# Nanobody replacements against a spore coat protein U domain

The target is a spore coat protein U domain-containing protein from Streptantibioticus silvisoli.

Target sequence: MALSWSGRVLRRAGASALLVLPLTLLAPAAPASAAAGLTVDSATVVNGVAKIKLTAVCPSDQGPVPAQVLVSVQQGPYDSGVSGSGGFFVSCTSDRSNTATVFIPGRTGSGLTSHDADFVSGAATVSAAFEGTAFFDETAPTYGTAEATRLS

Starting nanobody, numbered sequentially along its chain: EVQLVESGGGLVQPGGSLRLSCAASGSISSFNIMAWYRQAPGKGRELVAGITSDGQTVYADSVKGRFTISRDNAKNTLYLQMNSLRPEDTAVYYCAFRGPDFRTLKSYYYWGQGTLVTVSS

Here is the predicted structure of the unmutated complex.
């Protein structure tokens, strides 16, 4: 009777191939690399000032030193609304994750007619870039960008 | 359009001091970062000092403790106070301002024409 042969085929397939499914194919998951990048963690208004919290993740712990995060806020129309800018420097050394809060006062007008104005809660364009500063020009690498569409 | 004009360069003996100024034709409070760079003959341009719109500063290791960056928003002027000058500080010094272009969401940067600092006996 051919039942003994089907049992041998099952032992061949079941005993070795499935249990020996290559552990080498199951390499330990590489630690999820914290890719270089930039995140807007929060964007709020405090007493008319934009308060923007950001986290920059460096491309390595061996530099660059310095790098920079640039932040811009626009609320309302380009020519007549309220805008402001700020930033912070980042040292990409031992801790690749760098969190900071930027306080950006609002301004309206242009040139020598520019004057203080309040941001308000609501729709706004928050734009940020994380860049190298080695050359401070068009060739500087960009490590990440981030945006928000409101001030809470 | 913003124009930047540096002044205050010159010839100074080692150990001397100079104060560089960078006058802007418009409000400097609209820029993300303002900085001083220098370029010695035959070398690349290097960052000397930077300041953010909210007053954070960074310095090259070679100038820490000797140079001070500052700004005066009312006069739309960036400064570099240079003390304890050394021959190695001889370079053309440039101011540079980085700010946003809100129409394109791209950054702009402006450079001055440069001012020469010579530190020599």
């Amino acid at each position: 009777m051919a039942l003994s042969w089907s049992g041998r085929v099952l032992r061949r397939a079941g005993a070795s191939a499935l249990l020996v499914l290559p552990l080498t194919l199951l390499a330990p998951a590489a630690p999820a690399s914290a890719a270089a990048g930039l995140t807007v963690d929060s964007a709020t208004v405090v007493n008319g000032v934009a308060k923007i919290k950001l986290t920059a993740v460096c491309p390595s712990d061996q530099g660059p030193v310095p790098a920079q995060v640039l932040v811009s806020v626009q609320q309302g129309p380009y020519d007549s609304g309220v805008s402001g800018s700020g930033g912070f420097f980042v040292s990409c050394t031992s801790d690749r994750s760098n969190t900071a809060t930027v306080f950006i006062p609002g301004r309206t007008g242009s040139g020598l007619t520019s004057h203080d104005a309040d941001f308000v809660s609501g729709a706004a364009t928050v734009s940020a870039a994380f860049e190298g500063t080695a050359f401070f020009d068009e060739t500087a690498p960009t490590y990440g960008t981030a945006e928000a569409t409101r001030l809470s | 359009e913003v124009q930047l004009v540096e002044s205050g360069g010159g010839l100074v003996q080692p150990g001397g001091s100079l104060r560089l100024s960078c006058a802007a034709s418009g409000s400097i409070s609209s820029f993300n970062i303002m900085a001083w760079y220098r370029q010695a003959p035959g070398k690349g341009r290097e960052l000397v000092a930077g300041i953010t719109s909210d007053g954070q500063t960074v310095y090259a290791d070679s100038v820490k403790g000797r140079f001070t960056i500052s700004r005066d928003n009312a006069k739309n002027t960036l400064y570099l106070q240079m003390n304890s000058l050394r021959p190695e500080d001889t370079a053309v010094y440039y101011c540079a301002f980085r700010g946003p272009d809100f129409r394109t969401l791209k950054s702009y940067y402006y450079w001055g024409q440069g001012t020469l600092v010579t530190v020599s006996s």

All structures and effects on binding here come from computation, and none has been measured.

## Trial 1

Replacing R with G at position 98 and F with L at position 102, both in CDR3, is predicted to impair binding severely. In the starting design, our first baseline, binder R98 lies against target L70 and forms a salt bridge with target E131, while binder F102 rests on target S72 and Y78. The variant cannot be placed reliably. Glycine supplies neither charge nor a side chain for packing, a plausible cause, though this pair cannot apportion blame.

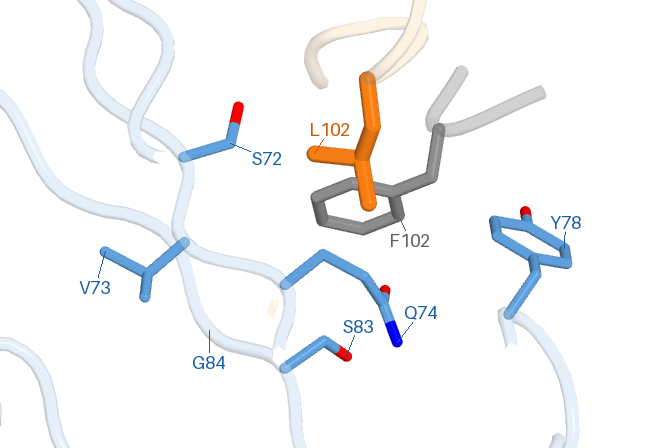
F to L at binder position 102 near target S72, Q74 and Y78, with the old side chain gray, the new one orange and target residues blue. Only one of the repeated predictions is pictured each time, with dashes for its possible hydrogen bonds; the text counts only contacts that most of the models share.

## Trial 2

With Q to K at position 56 in CDR2 and R to G at position 103 in CDR3, predicted affinity is essentially unchanged. The lysine keeps the glutamine's contact with target F88 and adds a hydrogen bond to the backbone of target T101. Glycine gives up most of the arginine's contact with target Y78. Either both changes are minor or they cancel, and the baseline stays.

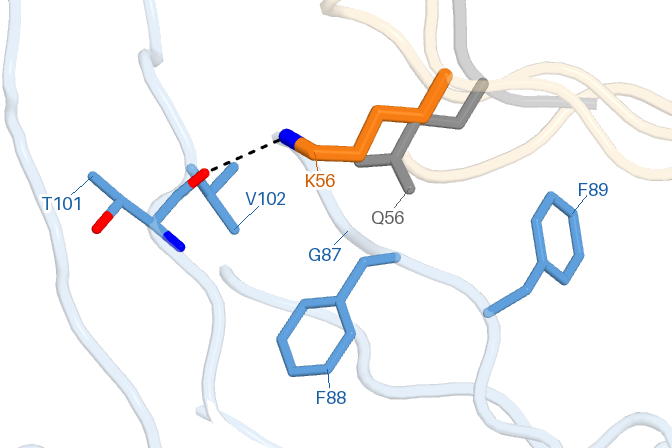
Q to K at binder position 56, beside target F88, F89 and T101.

## Trial 3

G to V at position 50 in CDR2, together with Y to N at position 109 in CDR3, is expected to make little difference. The glycine only grazed target F89, whereas valine reaches target F135; binder residue 109 moves from target E138 to F136. The whole nanobody shifts, gaining contacts through its A35 and V58 but losing those of its I33, Y37 and L47 with target F89, F135 and P66, respectively. This looks like an even trade, and neither replacement is kept.

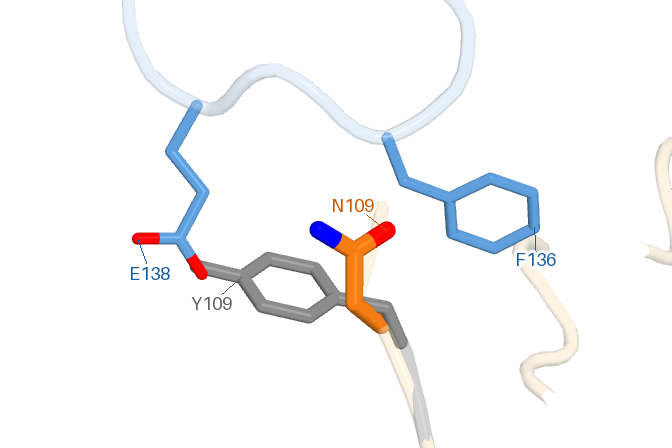
Y to N at binder position 109 near target F136 and E138, with the old binder laid onto the new pose.

## Trial 4

Predicted affinity decreases sharply with F to R at position 31 in CDR1 and R to Y at position 98 in CDR3. No dependable pose emerges. Binder F31 had little more than a brush with target S85, so the more obvious loss is at 98: tyrosine could cover target L70, but it has no positive charge to offer target E131. The new arginine in CDR1 may also contribute.

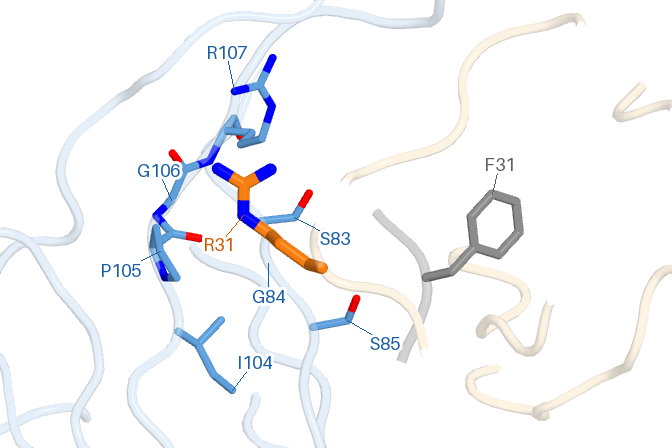
F to R at binder position 31 near target S85, P105 and R107, with the variant laid onto the earlier design's pose.

## Trial 5

R to G at position 98 returns with P to E at position 100, also in CDR3, and the pair is expected to hurt badly. The binding geometry is again uncertain. Besides removing the salt bridge, the pair swaps a rigid proline, which touched target S85, for a flexible acid. Every variant so far without a positive charge at 98 has fared very poorly, although each carried a second replacement.

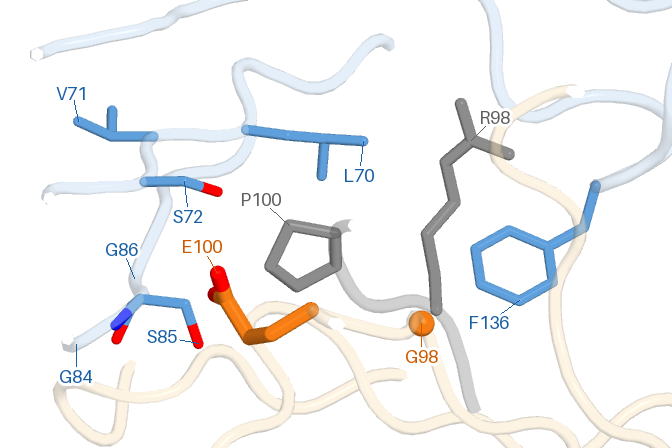
R to G at binder position 98 and P to E at 100 near target L70, S72 and S85, with the variant laid onto the earlier design's pose.

## Trial 6

Changing I to F at position 33 in CDR1 and R to G at position 103 in CDR3 is predicted to impair binding. Binder I33 nestles against target Q68, L70 and F89, and the variant has no trustworthy pose to compare. Since the same glycine was tolerated in trial 2, suspicion falls on the phenylalanine, whose rigid ring may suit this spot less well than isoleucine.

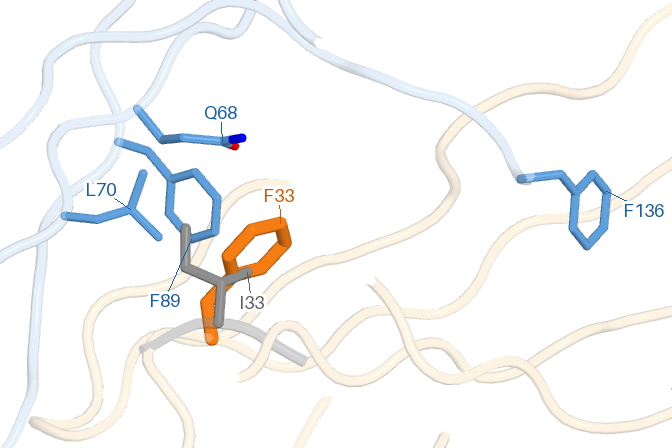
I to F at binder position 33, among target Q68, L70, F89 and F136.

## Trial 7

T to Q at position 52 in CDR2, paired with R to F at position 103 in CDR3, is expected to hurt. Binder T52 lies along the target strand from G87 to F89, and binder R103 meets target Y78. Glutamine may be too long for such a close approach to the strand, but the variant's placement is too uncertain to show this or to reveal what the phenylalanine does.

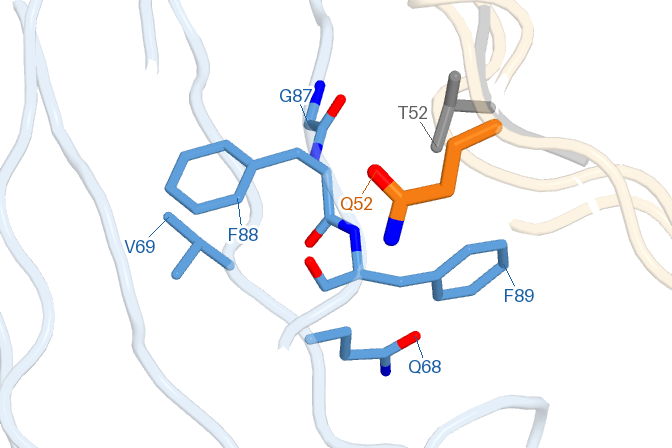
T to Q at binder position 52, next to target G87, F88 and F89.

## Trial 8

Predicted affinity increases greatly with V to F at position 58 in CDR2 and R to K at position 98 in CDR3. Valine touched only target F89; phenylalanine keeps that contact and extends to target V65 and P66, a nonpolar patch well suited to an aromatic ring. Lysine preserves both the packing against target L70 and the salt bridge to target E131. The added coverage at 58 is the more visible explanation, though the replacements arrive together. Both enter the new baseline.

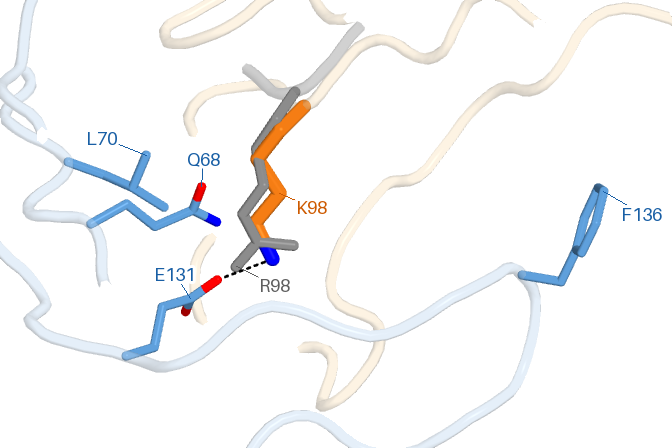
R to K at binder position 98, with target Q68, L70, E131 and F136.

## Trial 9

Two phenylalanines, T to F at position 52 in CDR2 and P to F at position 100 in CDR3, are predicted to impair binding markedly. Binder F100 reaches target L70, A129 and E131, where proline only skimmed target S72 and S85. Binder F52, however, retains just F89 of the target strand, and the nanobody shifts. Binder F31 and I33 find new contacts, but binder S30 loses its hydrogen bond to target S85, and binder N32 loses both target L70 and its bond to the V71 backbone. The new packing apparently cannot repay these losses.

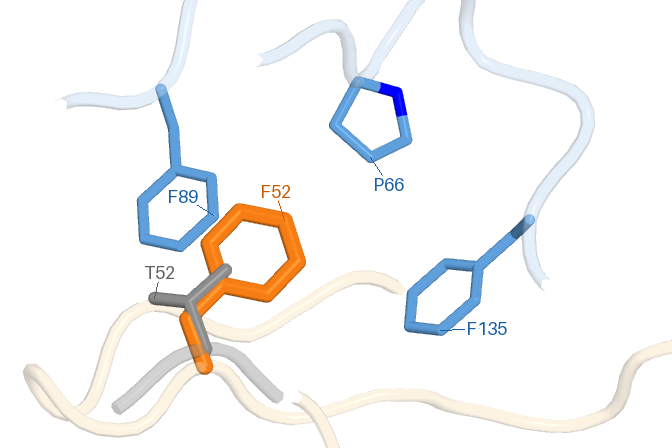
T to F at binder position 52 near target P66, F89 and F135, with the old binder laid onto the new pose.

## Trial 10

Combining I to F at position 33 in CDR1 with T to F at position 52 in CDR2 brings a large decrease in predicted affinity. Binder F52 now spreads across target L70 and G86 through F89. Binder F33 keeps target Q68 and F89 but loses L70, and the bond from binder S30 to target S85 disappears. The rings may be crowding the same surface; broader contact by one residue need not mean a better fit.

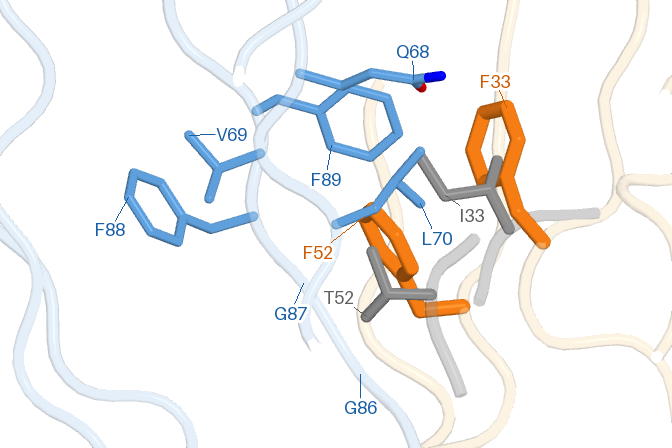
T to F at binder position 52 and I to F at 33, against target Q68, L70 and G86 through F89.

## Trial 11

K to R at position 98 and Y to F at position 108, both in CDR3, leave predicted affinity about where it was. Arginine engages target L70 and E131 just as lysine does. Removing the tyrosine hydroxyl costs a hydrogen bond to target Q68, with little apparent consequence. Either basic residue thus seems to serve at 98, which points toward F58 as the main source of the gain in trial 8. The baseline keeps K98 and Y108.

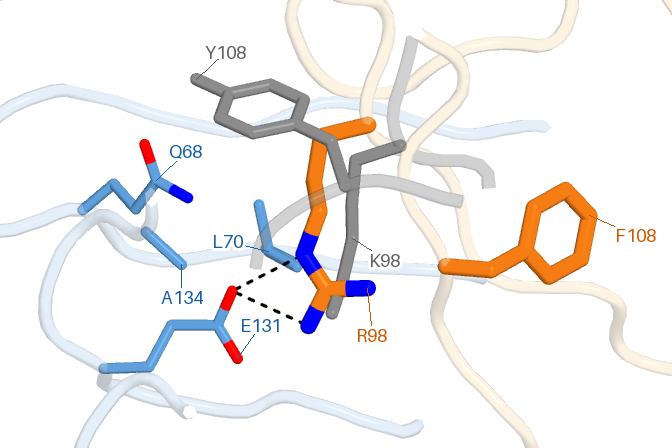
K to R at binder position 98 and Y to F at 108, near target Q68, L70, E131 and A134.

## Trial 12

D to N at position 54 and T to K at position 57, both in CDR2, are predicted to improve binding. The aspartate sat at the fringe of target G87, V102 and F103, whereas asparagine hydrogen-bonds to the G87 backbone. Its neutral amide can donate a hydrogen bond, which a charged aspartate cannot, and that may suit an exposed strand. Binder residue 57 only grazes target F89 before and after, so contacts suggest no role for it. Both replacements join the baseline.

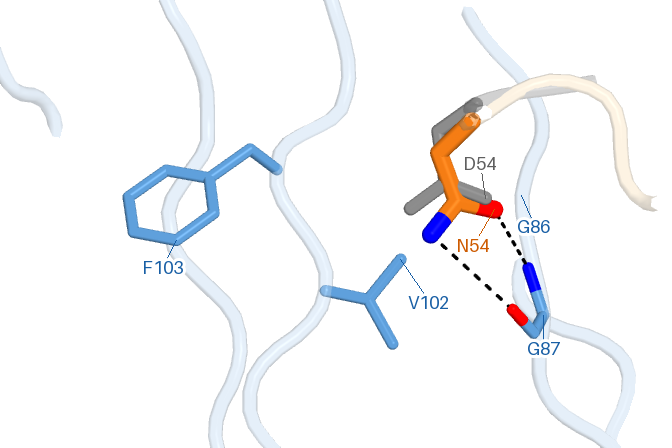
D to N at binder position 54, beside target G86, G87, V102 and F103.

## Trial 13

N to S at position 32 in CDR1, with T to I at position 52 in CDR2, is expected to hurt considerably. The shorter serine loses asparagine's hydrogen bonds to the backbone of target V71 and G86 and hardly reaches target L70. Isoleucine covers target G86 through F89 but lacks the bond threonine makes to the G87 backbone in this baseline. The pose shifts: binder S30 and Y94 let go of target S85 and F135, and binder R45 trades its salt bridge with target E138 for contact with F136. The polar anchors probably help hold the whole nanobody in register.

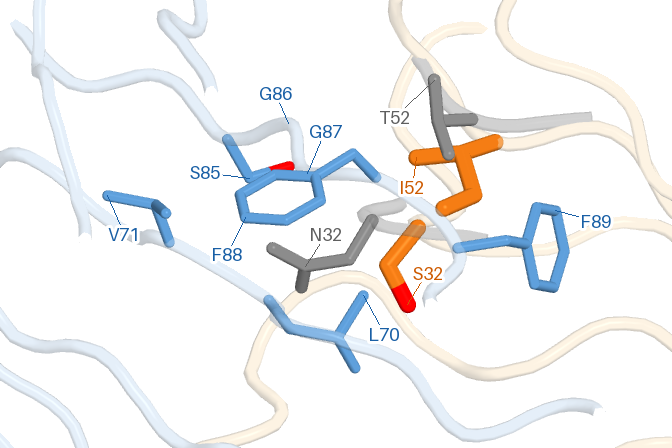
T to I at binder position 52 and N to S at 32, near target L70, V71 and S85 through F89.

## Trial 14

Predicted affinity decreases steeply on replacing G with R at position 50 and N with R at position 54, both in CDR2. No convincing pose remains. Binder G50 lay just within reach of target F89, and binder N54 bonded to the target G87 backbone. Long, charged side chains may be hard to accommodate here, though either arginine could be responsible.

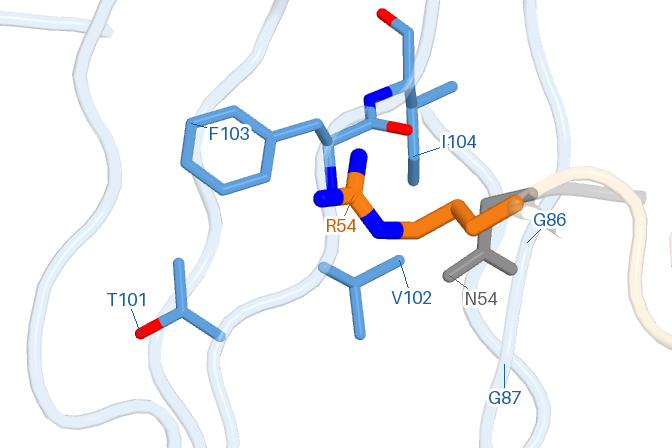
N to R at binder position 54 near target G87, V102 and F103, with the variant laid onto the earlier design's pose.

## Trial 15

S to R at position 30 in CDR1 and G to L at position 50 in CDR2 are predicted to impair binding substantially. The nanobody adopts a different pose. Binder residue 30 trades its backbone hydrogen bond with target S85 for one with S72 and leans on target Y78, while the leucine leaves the edge of target F89 for F135. Valine at 50 also reached F135 in a moved pose, so bulk here may push the nanobody out of place.

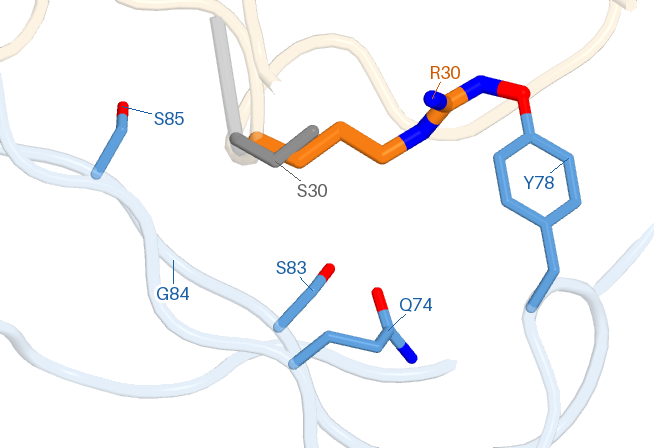
S to R at binder position 30 near target Q74, Y78 and S85, with the old binder laid onto the new pose.

## Trial 16

Pairing S to M at position 30 in CDR1 with G to L at position 50 in CDR2 is expected to hurt greatly. The pose is unresolved, so the fate of binder S30's bond to target S85 is unknown. Leucine near target F89 is common to this trial and the previous one, but both also enlarge residue 30, leaving the cause open.

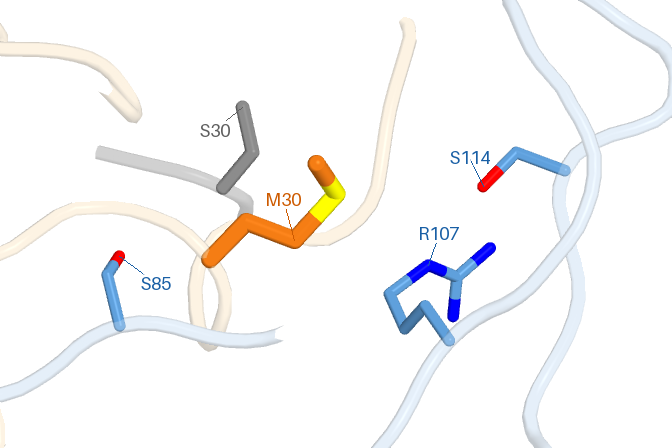
S to M at binder position 30, near target S85, R107 and S114.

## Trial 17

With T to F at position 52 and F to V at position 58, both in CDR2, predicted affinity decreases dramatically. The variant has no credible placement. It removes the threonine that bonds to target G87 and the ring that covers target V65 and P66. Relocating the aromatic to 52 seems no substitute for having it at 58.

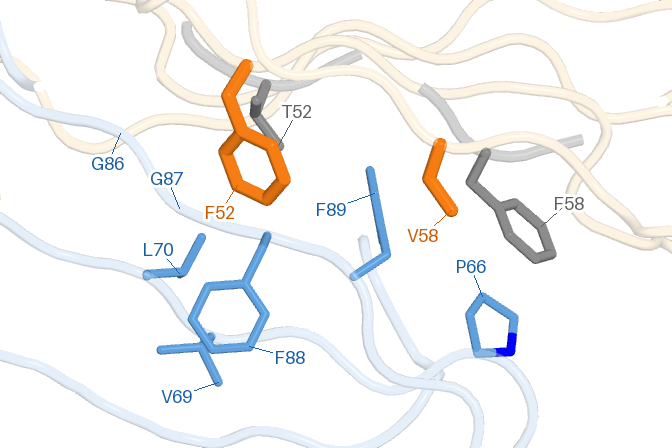
T to F at binder position 52 and F to V at 58, near target P66, L70, G87 and F89.

## Trial 18

K to G at position 57 in CDR2 and F to L at position 102 in CDR3 are expected to have no appreciable effect. Binder residue 57 stays marginal to target F89. In this baseline, binder F102 sits against target L70, V71, S72, S127 and A128; leucine keeps all but V71. Binder Y37 also loses a hydrogen bond to the target A134 backbone. This tolerance suggests that N54 mattered more than K57 in trial 12, and G98 more than L102 in trial 1. The baseline stands.

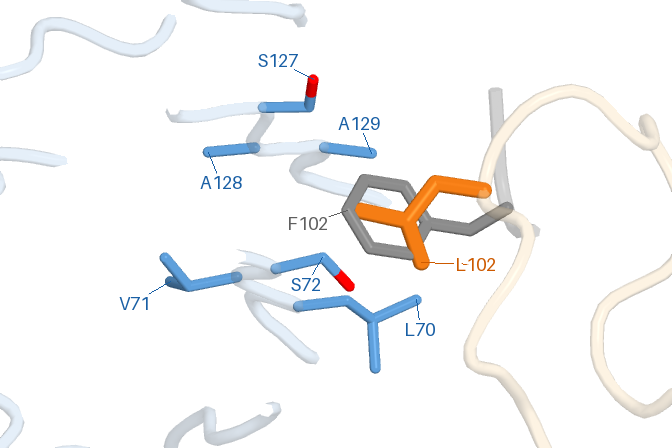
F to L at binder position 102, among target L70, V71, S72, S127 and A128.

## The best design and what the target wants

The best design is that of trial 12, carrying D to N at position 54, T to K at 57, V to F at 58 and R to K at 98. Its predicted binding is far better than the start's, and its modelled interface is moderately confident.

Final sequence: EVQLVESGGGLVQPGGSLRLSCAASGSISSFNIMAWYRQAPGKGRELVAGITSNGQKFYADSVKGRFTISRDNAKNTLYLQMNSLRPEDTAVYYCAFKGPDFRTLKSYYYWGQGTLVTVSS

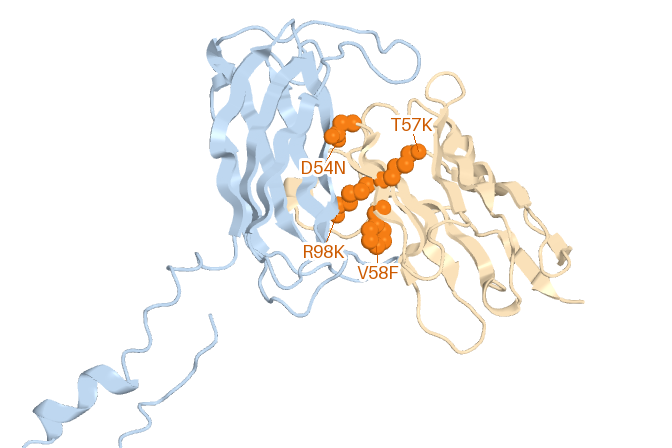
The final complex, with the target pale blue, the binder pale orange and side chains that differ from the start as orange spheres.

The predictions favor compact polar residues along the target's exposed backbone at V71 and S85 to G87, supplied by binder S30, N32, T52, S53 and N54. They favor an aromatic at binder 58 over target V65, P66 and F89, isoleucine at 33 against target Q68, L70 and F89, and lysine or arginine at 98 to lie across target L70 and pair with E131. Binder framework residues Y37, Q39, R45, Y94 and W111 gather around target F135 and F136, though none was varied.

Binder position 102 appears to accept either phenylalanine or leucine, and 56, 57, 108 and 109 also show latitude. Since all replacements came in pairs, the cautions are inferences: avoid removing the positive charge at 98, enlarging 30, 33 or 52, shortening 32, or putting leucine or arginine at 50. Above all, the predictions favor added packing that leaves the hydrogen bonds to the target's backbone intact.